Client: The target is a YbjN domain-containing protein from Maricaulaceae, possibly just one domain of it: MRFIDRSAIAVFVACMMFAPASHAQEGVIERIDAQALRALVTGLGHEITTETVSEAGQPVVAASNGQVNYVVAGTVCEDGQCQGMLSELVFTDTPVTLEVVNQVNQNYAAIKIVAMDDDHVVFSRYDVINGGTTLGALSTSVVTLLEVSSVIVRGNEE

The starting design is a 63-residue minibinder: MIKLTEEEQKELDDLLNEYDEKEKEARESGEDIIAVYAKNMYIFHRVAIILNKIADEEEAEKR

Modelled complex:
Amino acid sequence: MRFIDRSAIAVFVACMMFAPASHAQEGVIERIDAQALRALVTGLGHEITTETVSEAGQPVVAASNGQVNYVVAGTVCEDGQCQGMLSELVFTDTPVTLEVVNQVNQNYAAIKIVAMDDDHVVFSRYDVINGGTTLGALSTSVVTLLEVSSVIVRGNEE
Amino acid sequence: MIKLTEEEQKELDDLLNEYDEKEKEARESGEDIIAVYAKNMYIFHRVAIILNKIADEEEAEKR
């Protein structure tokens, strides 16, 4: 005697297995909002230190990984739904020449650096979202920024 | 969570509103969407510097 439940479970599991390519995958998104930025930060195990939002609904989340402070922001937003993400961190008391800035930008992928205020260096990464991405990919982008900046800073101290 | 002072919030709001105005102007002028993405990031460099200063000051107060 066959259980209808066993046959239904098998069919349901097969349907879920056929569908899990979309279910097991983080959903593809073309926009992010404040909740997505918070989820990205907390999903990395990092602390949200402050948040703000523009009048147009552009979210900005400041965070810390316990060693450095950084920022993720949504850009090109409509109703709090943003088509881009900017990730940045700042080092103070770090005077660099424009020649060093150019050399770093020539030699490292995935980020850019900017000298500001004579003694600040900003490390920056921008991700275009409206072509489709995942929160996992955006999380990797933030980790990439943090890790590459660490390598660059350690290399200059030696 | 760090609480922003009225002055800090105003400074951030002024920068973010400036970005929103420039982004809106670019879209209304018919600029390609990619050019809109690419422009005016200097404003966010200022935002990041302010937020980093606030976080550093809070950490110093805890010591």

Where do they meet?

Consultant: The binder lays two helices and their connecting loop across a surface made mostly of strands. Its second helix covers hydrophobic target residues such as Val71, Leu86, Val90 and Met116, and reaches the target's Glu88 and Asn69. The first helix runs past the target's Ser54 and Val76, and the loop meets its Tyr126. All structures here are models, and every effect on binding comes from calculation rather than experiment.

Client: What does arginine in place of Glu59 do in the first round?

Consultant: Predicted binding is improved. The glutamate, on the second helix, only grazes the target's Asn69, whereas arginine hydrogen bonds to both Asn69 and Ser64. Its length and hydrogen bond donors probably suit this polar patch. The binder's Asn52 also gains a hydrogen bond to Asn69. This becomes the working design.

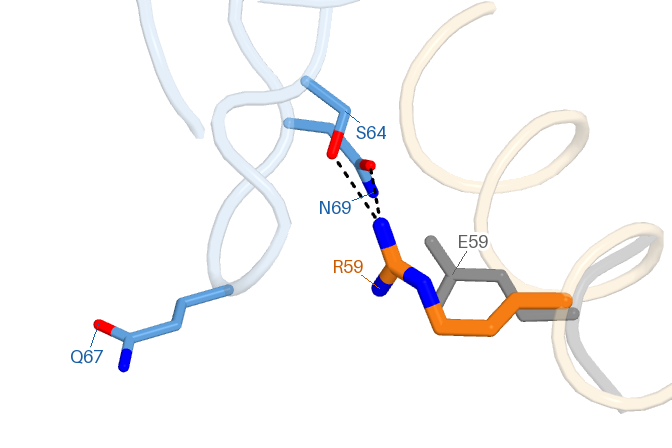
Arginine in place of Glu59, near the target's Ser64, Gln67 and Asn69, with the old side chain gray, the new one orange and target residues blue. These views use one predicted model apiece and draw its polar contacts as dashes; only those that persist from model to model count as bonds in the text.

Client: And glutamate in place of Asp56, a turn earlier?

Consultant: That is predicted to be neutral. Either acid hydrogen bonds to the target's Asn69, so the extra length seems to be tolerated without adding anything. The working design keeps aspartate.

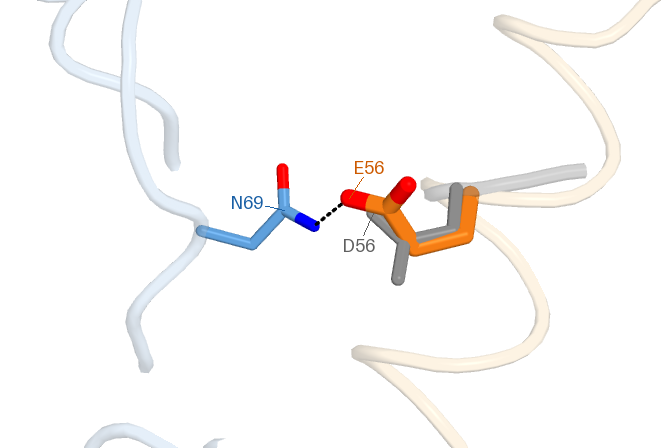
Glutamate in place of Asp56, beside the target's Asn69.

Client: How about leucine in place of Asn52, on the same helix?

Consultant: It is strongly disfavored by the calculation. Asparagine rests against the target's Val90 while hydrogen bonding to Asn69. Leucine touches both, and the target's Leu89 too, but its side chain cannot hydrogen bond. The binder's Arg59 also loses its bonds to Ser64 and Asn69, suggesting that the whole polar cluster is disturbed. Asn52 stays.

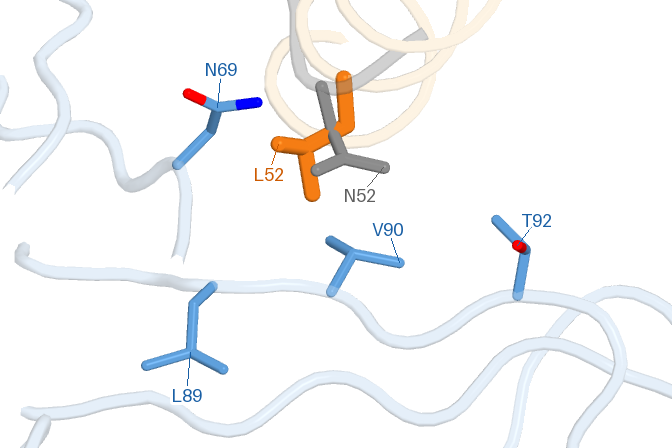
Leucine in place of Asn52, with the target's Asn69, Leu89, Val90 and Thr92.

Client: On the first helix, what about lysine in place of Asn17?

Consultant: The predicted effect is negative. Asparagine lies against the target's Glu55, and although lysine might seem a natural partner for that acid, it makes no lasting contact with the target. The binder's Phe44 also loses touch with the target's Gln58. An opposite charge nearby does not guarantee a salt bridge, and the mutation is dropped.

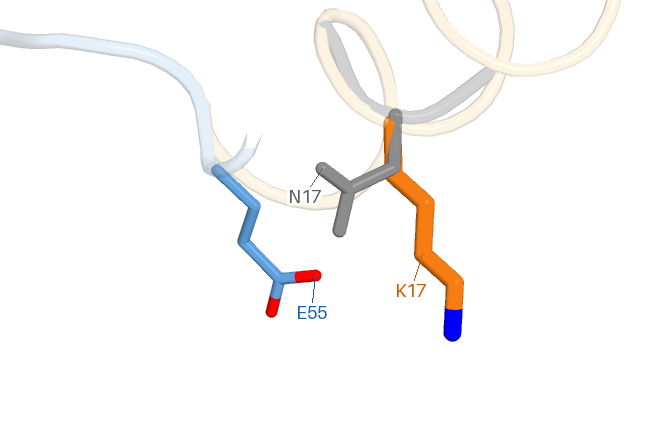
Lysine in place of Asn17, near the target's Glu55.

Client: In the connecting loop, how does glycine in place of Ala38 fare?

Consultant: It is expected to help. Alanine has no stable contact with the target, while glycine's backbone hydrogen bonds to the target's Tyr126. Removing the methyl group may give the loop room or freedom to settle there. Gly38 joins Arg59 in the working design.

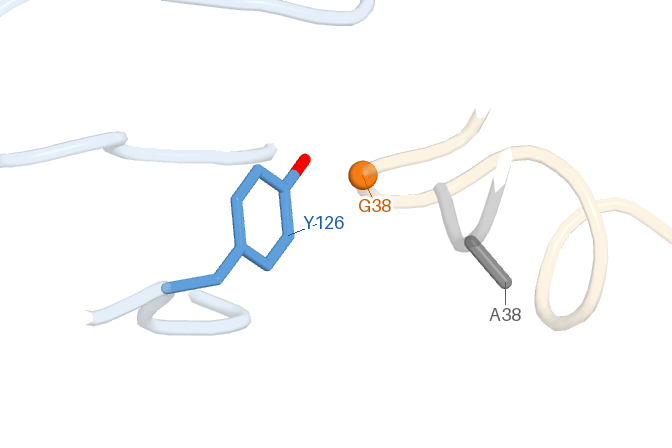
Glycine in place of Ala38, beside the target's Tyr126.

Client: And glycine in place of Ile34, in that same loop?

Consultant: The calculation favors it, and it is carried forward. The contacts don't explain why: neither residue holds any steady contact with the target, and the bond from the binder's Gly38 to the target's Tyr126 disappears. An effect on loop shape is possible, but that is conjecture.

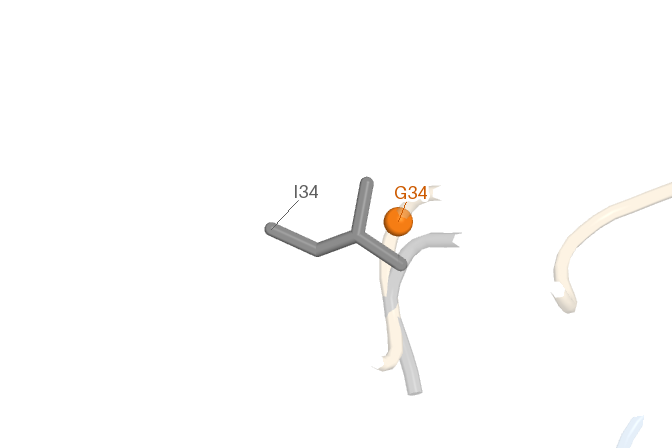
Glycine in place of Ile34, with no target residue close enough to be drawn.

Client: What happens with glutamate in place of Leu16?

Consultant: Predicted binding is reduced. From the first helix, leucine covers the target's Ser54 and Val60. Glutamate gives that up to hydrogen bond with the target's Thr52, which loses its bond to the binder's Gln9. Despite small gains elsewhere along the helix, this looks like sacrificing hydrophobic cover merely to change Thr52's partner. Leucine is retained.

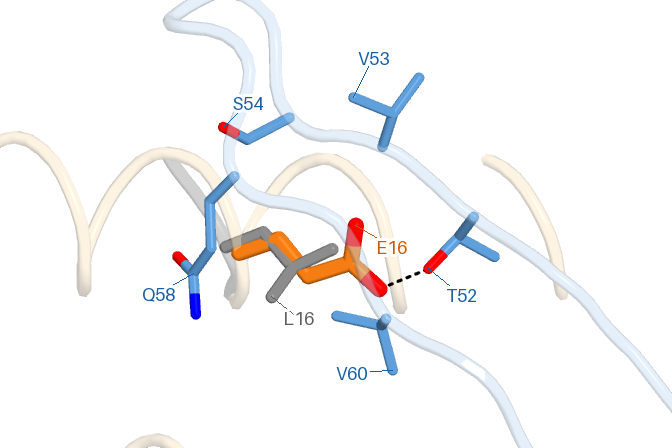
Glutamate in place of Leu16, with the target's Thr52, Ser54 and Val60.

Client: Farther along that helix, what of proline in place of Glu23?

Consultant: It is predicted to be highly deleterious. Glutamate lies against the target's Val76 and hydrogen bonds to its backbone. Proline scarcely reaches Val76, and the binder's Arg27 loses contact with it as well. Proline also lacks the backbone NH that a helix relies on, so distortion may add to the cost. Glu23 remains.

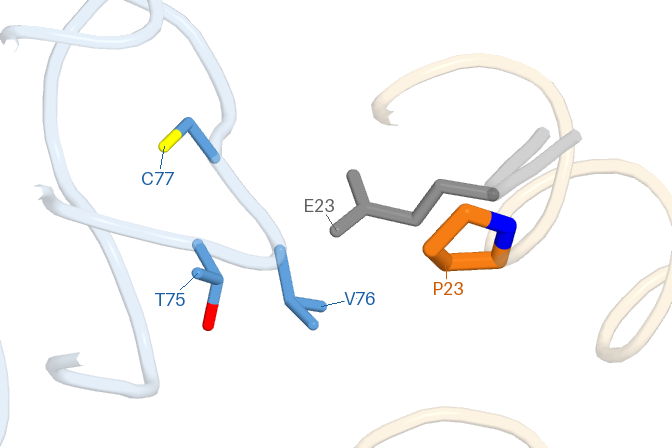
Proline in place of Glu23, near the target's Thr75, Val76 and Cys77.

Client: And glutamate in place of Arg27, a turn later?

Consultant: That is expected to hurt badly, so it is set aside. Arginine leans on the target's Val76, but glutamate finds no steady partner. The binder's Tyr37 also comes away from the target's Val76 and Gln83, losing its hydrogen bond to the latter. Arginine's long side chain plausibly helps organize this corner, though charge reversal could matter too.

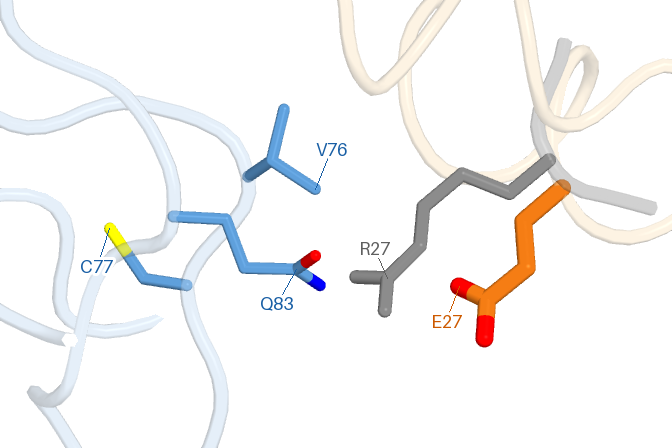
Glutamate in place of Arg27, with the target's Val76, Cys77 and Gln83.

Client: What does glutamine in place of Asp20 do?

Consultant: The calculation disfavors it. Aspartate, on the first helix, hydrogen bonds to the target's Ser54 and the backbone of Ala56. Glutamine still touches Ala56 but makes neither bond. The short carboxylate apparently fits this turn of the target better than a longer amide, and it stays.

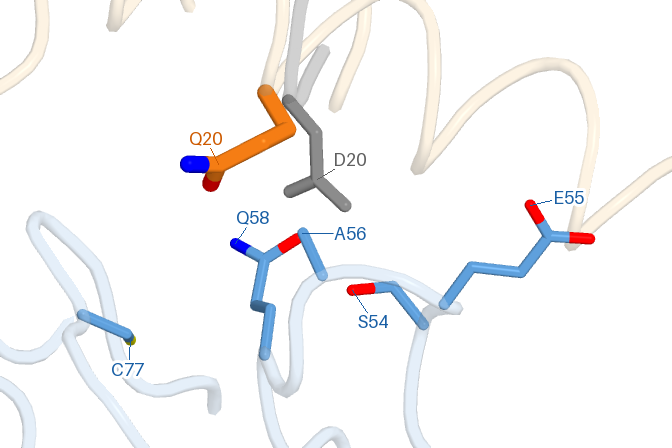
Glutamine in place of Asp20, near the target's Ser54, Glu55 and Ala56.

Client: What about leucine in place of Asn52 again, now that the working design has both loop glycines?

Consultant: Predicted binding is sharply reduced, and it is not adopted. Leucine again contacts the target's Asn69, Leu89 and Val90 without the hydrogen bond to Asn69. This time the other losses lie farther off, including the binder's Arg27 against the target's Val76. The missing bond at position 52 is the common thread.

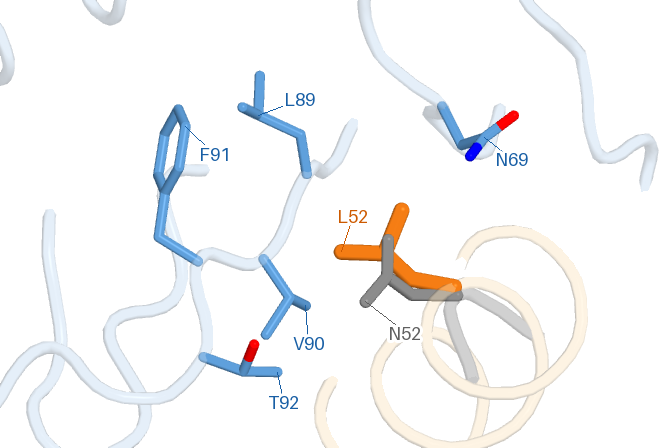
Leucine in place of Asn52, among the target's Asn69, Leu89, Val90 and Phe91.

Client: How does the round with isoleucine in place of Gly38 go?

Consultant: The predicted effect is strongly negative. Glycine now just brushes the target's Tyr126, while isoleucine presses against Tyr126 and Thr75. The loop gains contacts, but on the first helix Tyr19 leaves the target's Gln58 and Thr75, and Glu23 loses its bond to the target's Val76. Bulk here may push that helix out of position. Glycine, which also outdoes alanine, is kept.

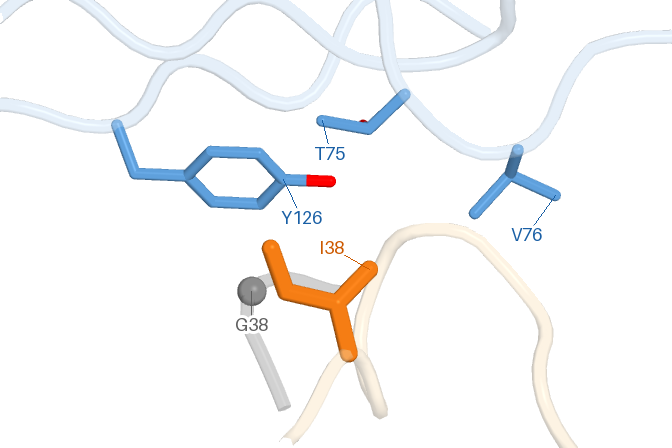
Isoleucine in place of Gly38, with the target's Thr75, Val76 and Tyr126.

Client: And tyrosine in place of Asn52?

Consultant: It is heavily disfavored by the calculation. The ring contacts the target's Asn69, Val90 and Thr92, but its hydroxyl does not replace asparagine's hydrogen bond. The binder's Asp56 loses its own bond to Asn69 too, perhaps through crowding. The working design is unchanged.

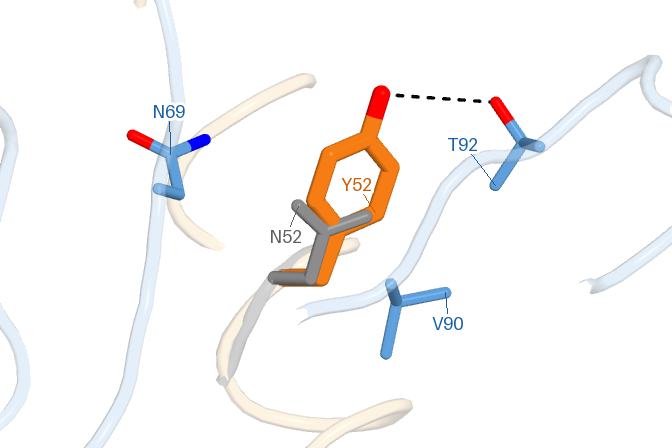
Tyrosine in place of Asn52, beside the target's Asn69, Val90 and Thr92.

Client: What about alanine in place of Asn52?

Consultant: It is expected to hurt, though less than leucine or tyrosine. Alanine keeps contact with the target's Val90 and loses the bond to Asn69; new contacts from its neighbors do not compensate. I infer that losing the bond is costly in itself and that bulk makes matters worse. Asparagine stays.

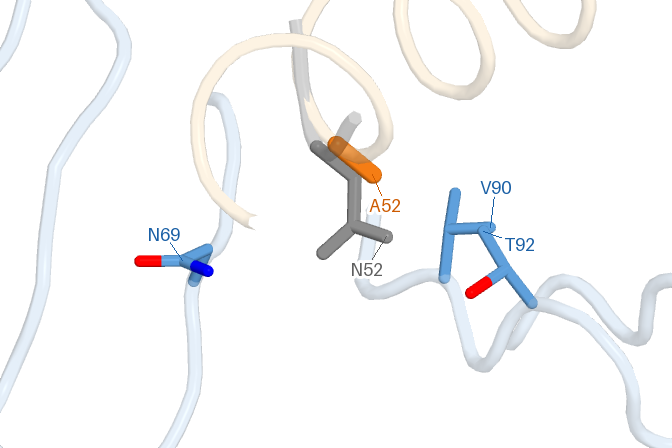
Alanine in place of Asn52, with the target's Asn69, Val90 and Thr92.

Client: What does tyrosine in place of His45 do, on the second helix?

Consultant: Predicted binding falls steeply. Both rings sit against the target's Val114, Met116 and Val122, but only histidine touches and hydrogen bonds to its Glu88. The binder's Phe44 also slips off the target's Val71. An acid amid hydrophobic residues probably needs a well-placed polar partner, which the smaller ring supplies. His45 is retained.

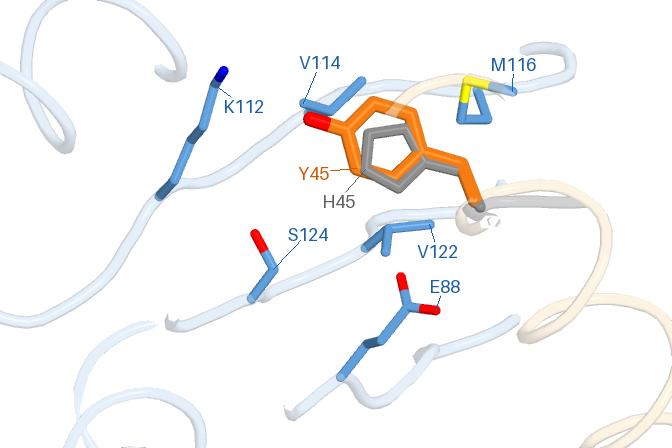
Tyrosine in place of His45, among the target's Glu88, Val114, Met116 and Val122.

Client: And asparagine in place of Tyr37, in the loop?

Consultant: That is predicted to be very deleterious, and it is not kept. Tyrosine contacts the target's Val76, Gln83, Tyr126 and Val128, and hydrogen bonds to Gln83 and Asn130. Asparagine keeps some packing and bonds to Tyr126, but loses Gln83 and Asn130, presumably for lack of reach. The binder's Glu23 also loses its bond to Val76, and Arg27 its contact there.

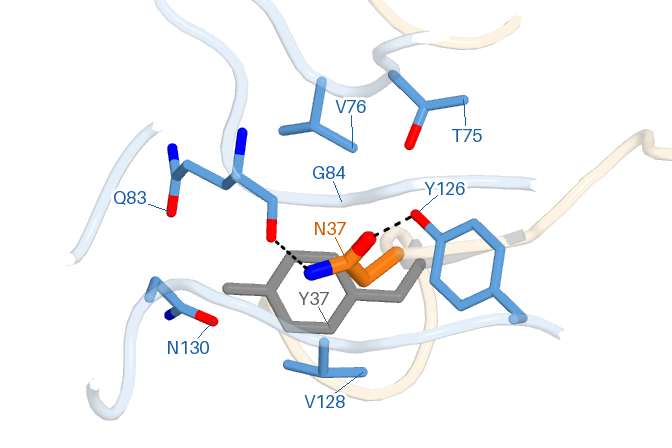
Asparagine in place of Tyr37, with the target's Val76, Gln83, Tyr126, Val128 and Asn130.

Client: Which design comes out best overall?

Consultant: The one with arginine in place of Glu59 and glycine in place of both Ala38 and Ile34. Its predicted binding is greatly improved over the start, and its interface is modelled with confidence: MIKLTEEEQKELDDLLNEYDEKEKEARESGEDIGAVYGKNMYIFHRVAIILNKIADEERAEKR

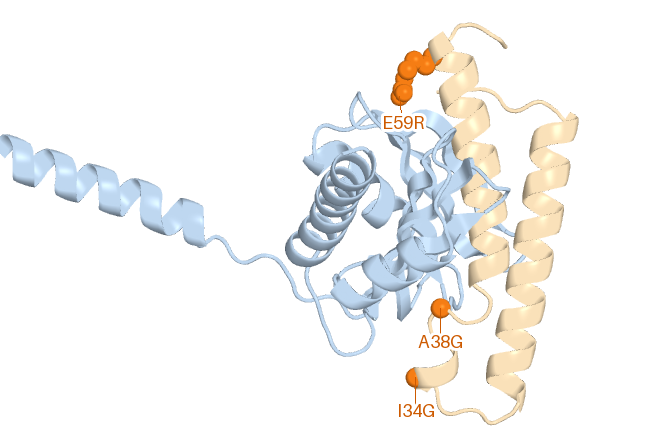
The final complex, with the target pale blue, the binder pale orange and the side chains that differ from the start as orange spheres.

Client: So what does this target want from a binder?

Consultant: The predictions favor hydrophobic packing with well-placed polar partners. The binder's Met41, Phe44, Ile49 and Leu51 cover the strands in the model, though no round tests them. Among tested binder positions, the calculation prefers leucine at 16 over the target's Val60, histidine at 45 for its Glu88, and aspartate at 20 for its Ser54 and Ala56. Around the target's Asn69, it favors asparagine at 52 and arginine at 59, with either acid at 56. The target's Val76 is best served by the binder's Glu23, Arg27 and Tyr37 together, with glycines at 34 and 38 in the loop.

The predictions argue against bulk at 38 or 52, proline at 23, an acid at 16 or 27, and lysine at 17. They also discourage trading a well-placed hydrogen bond for extra packing.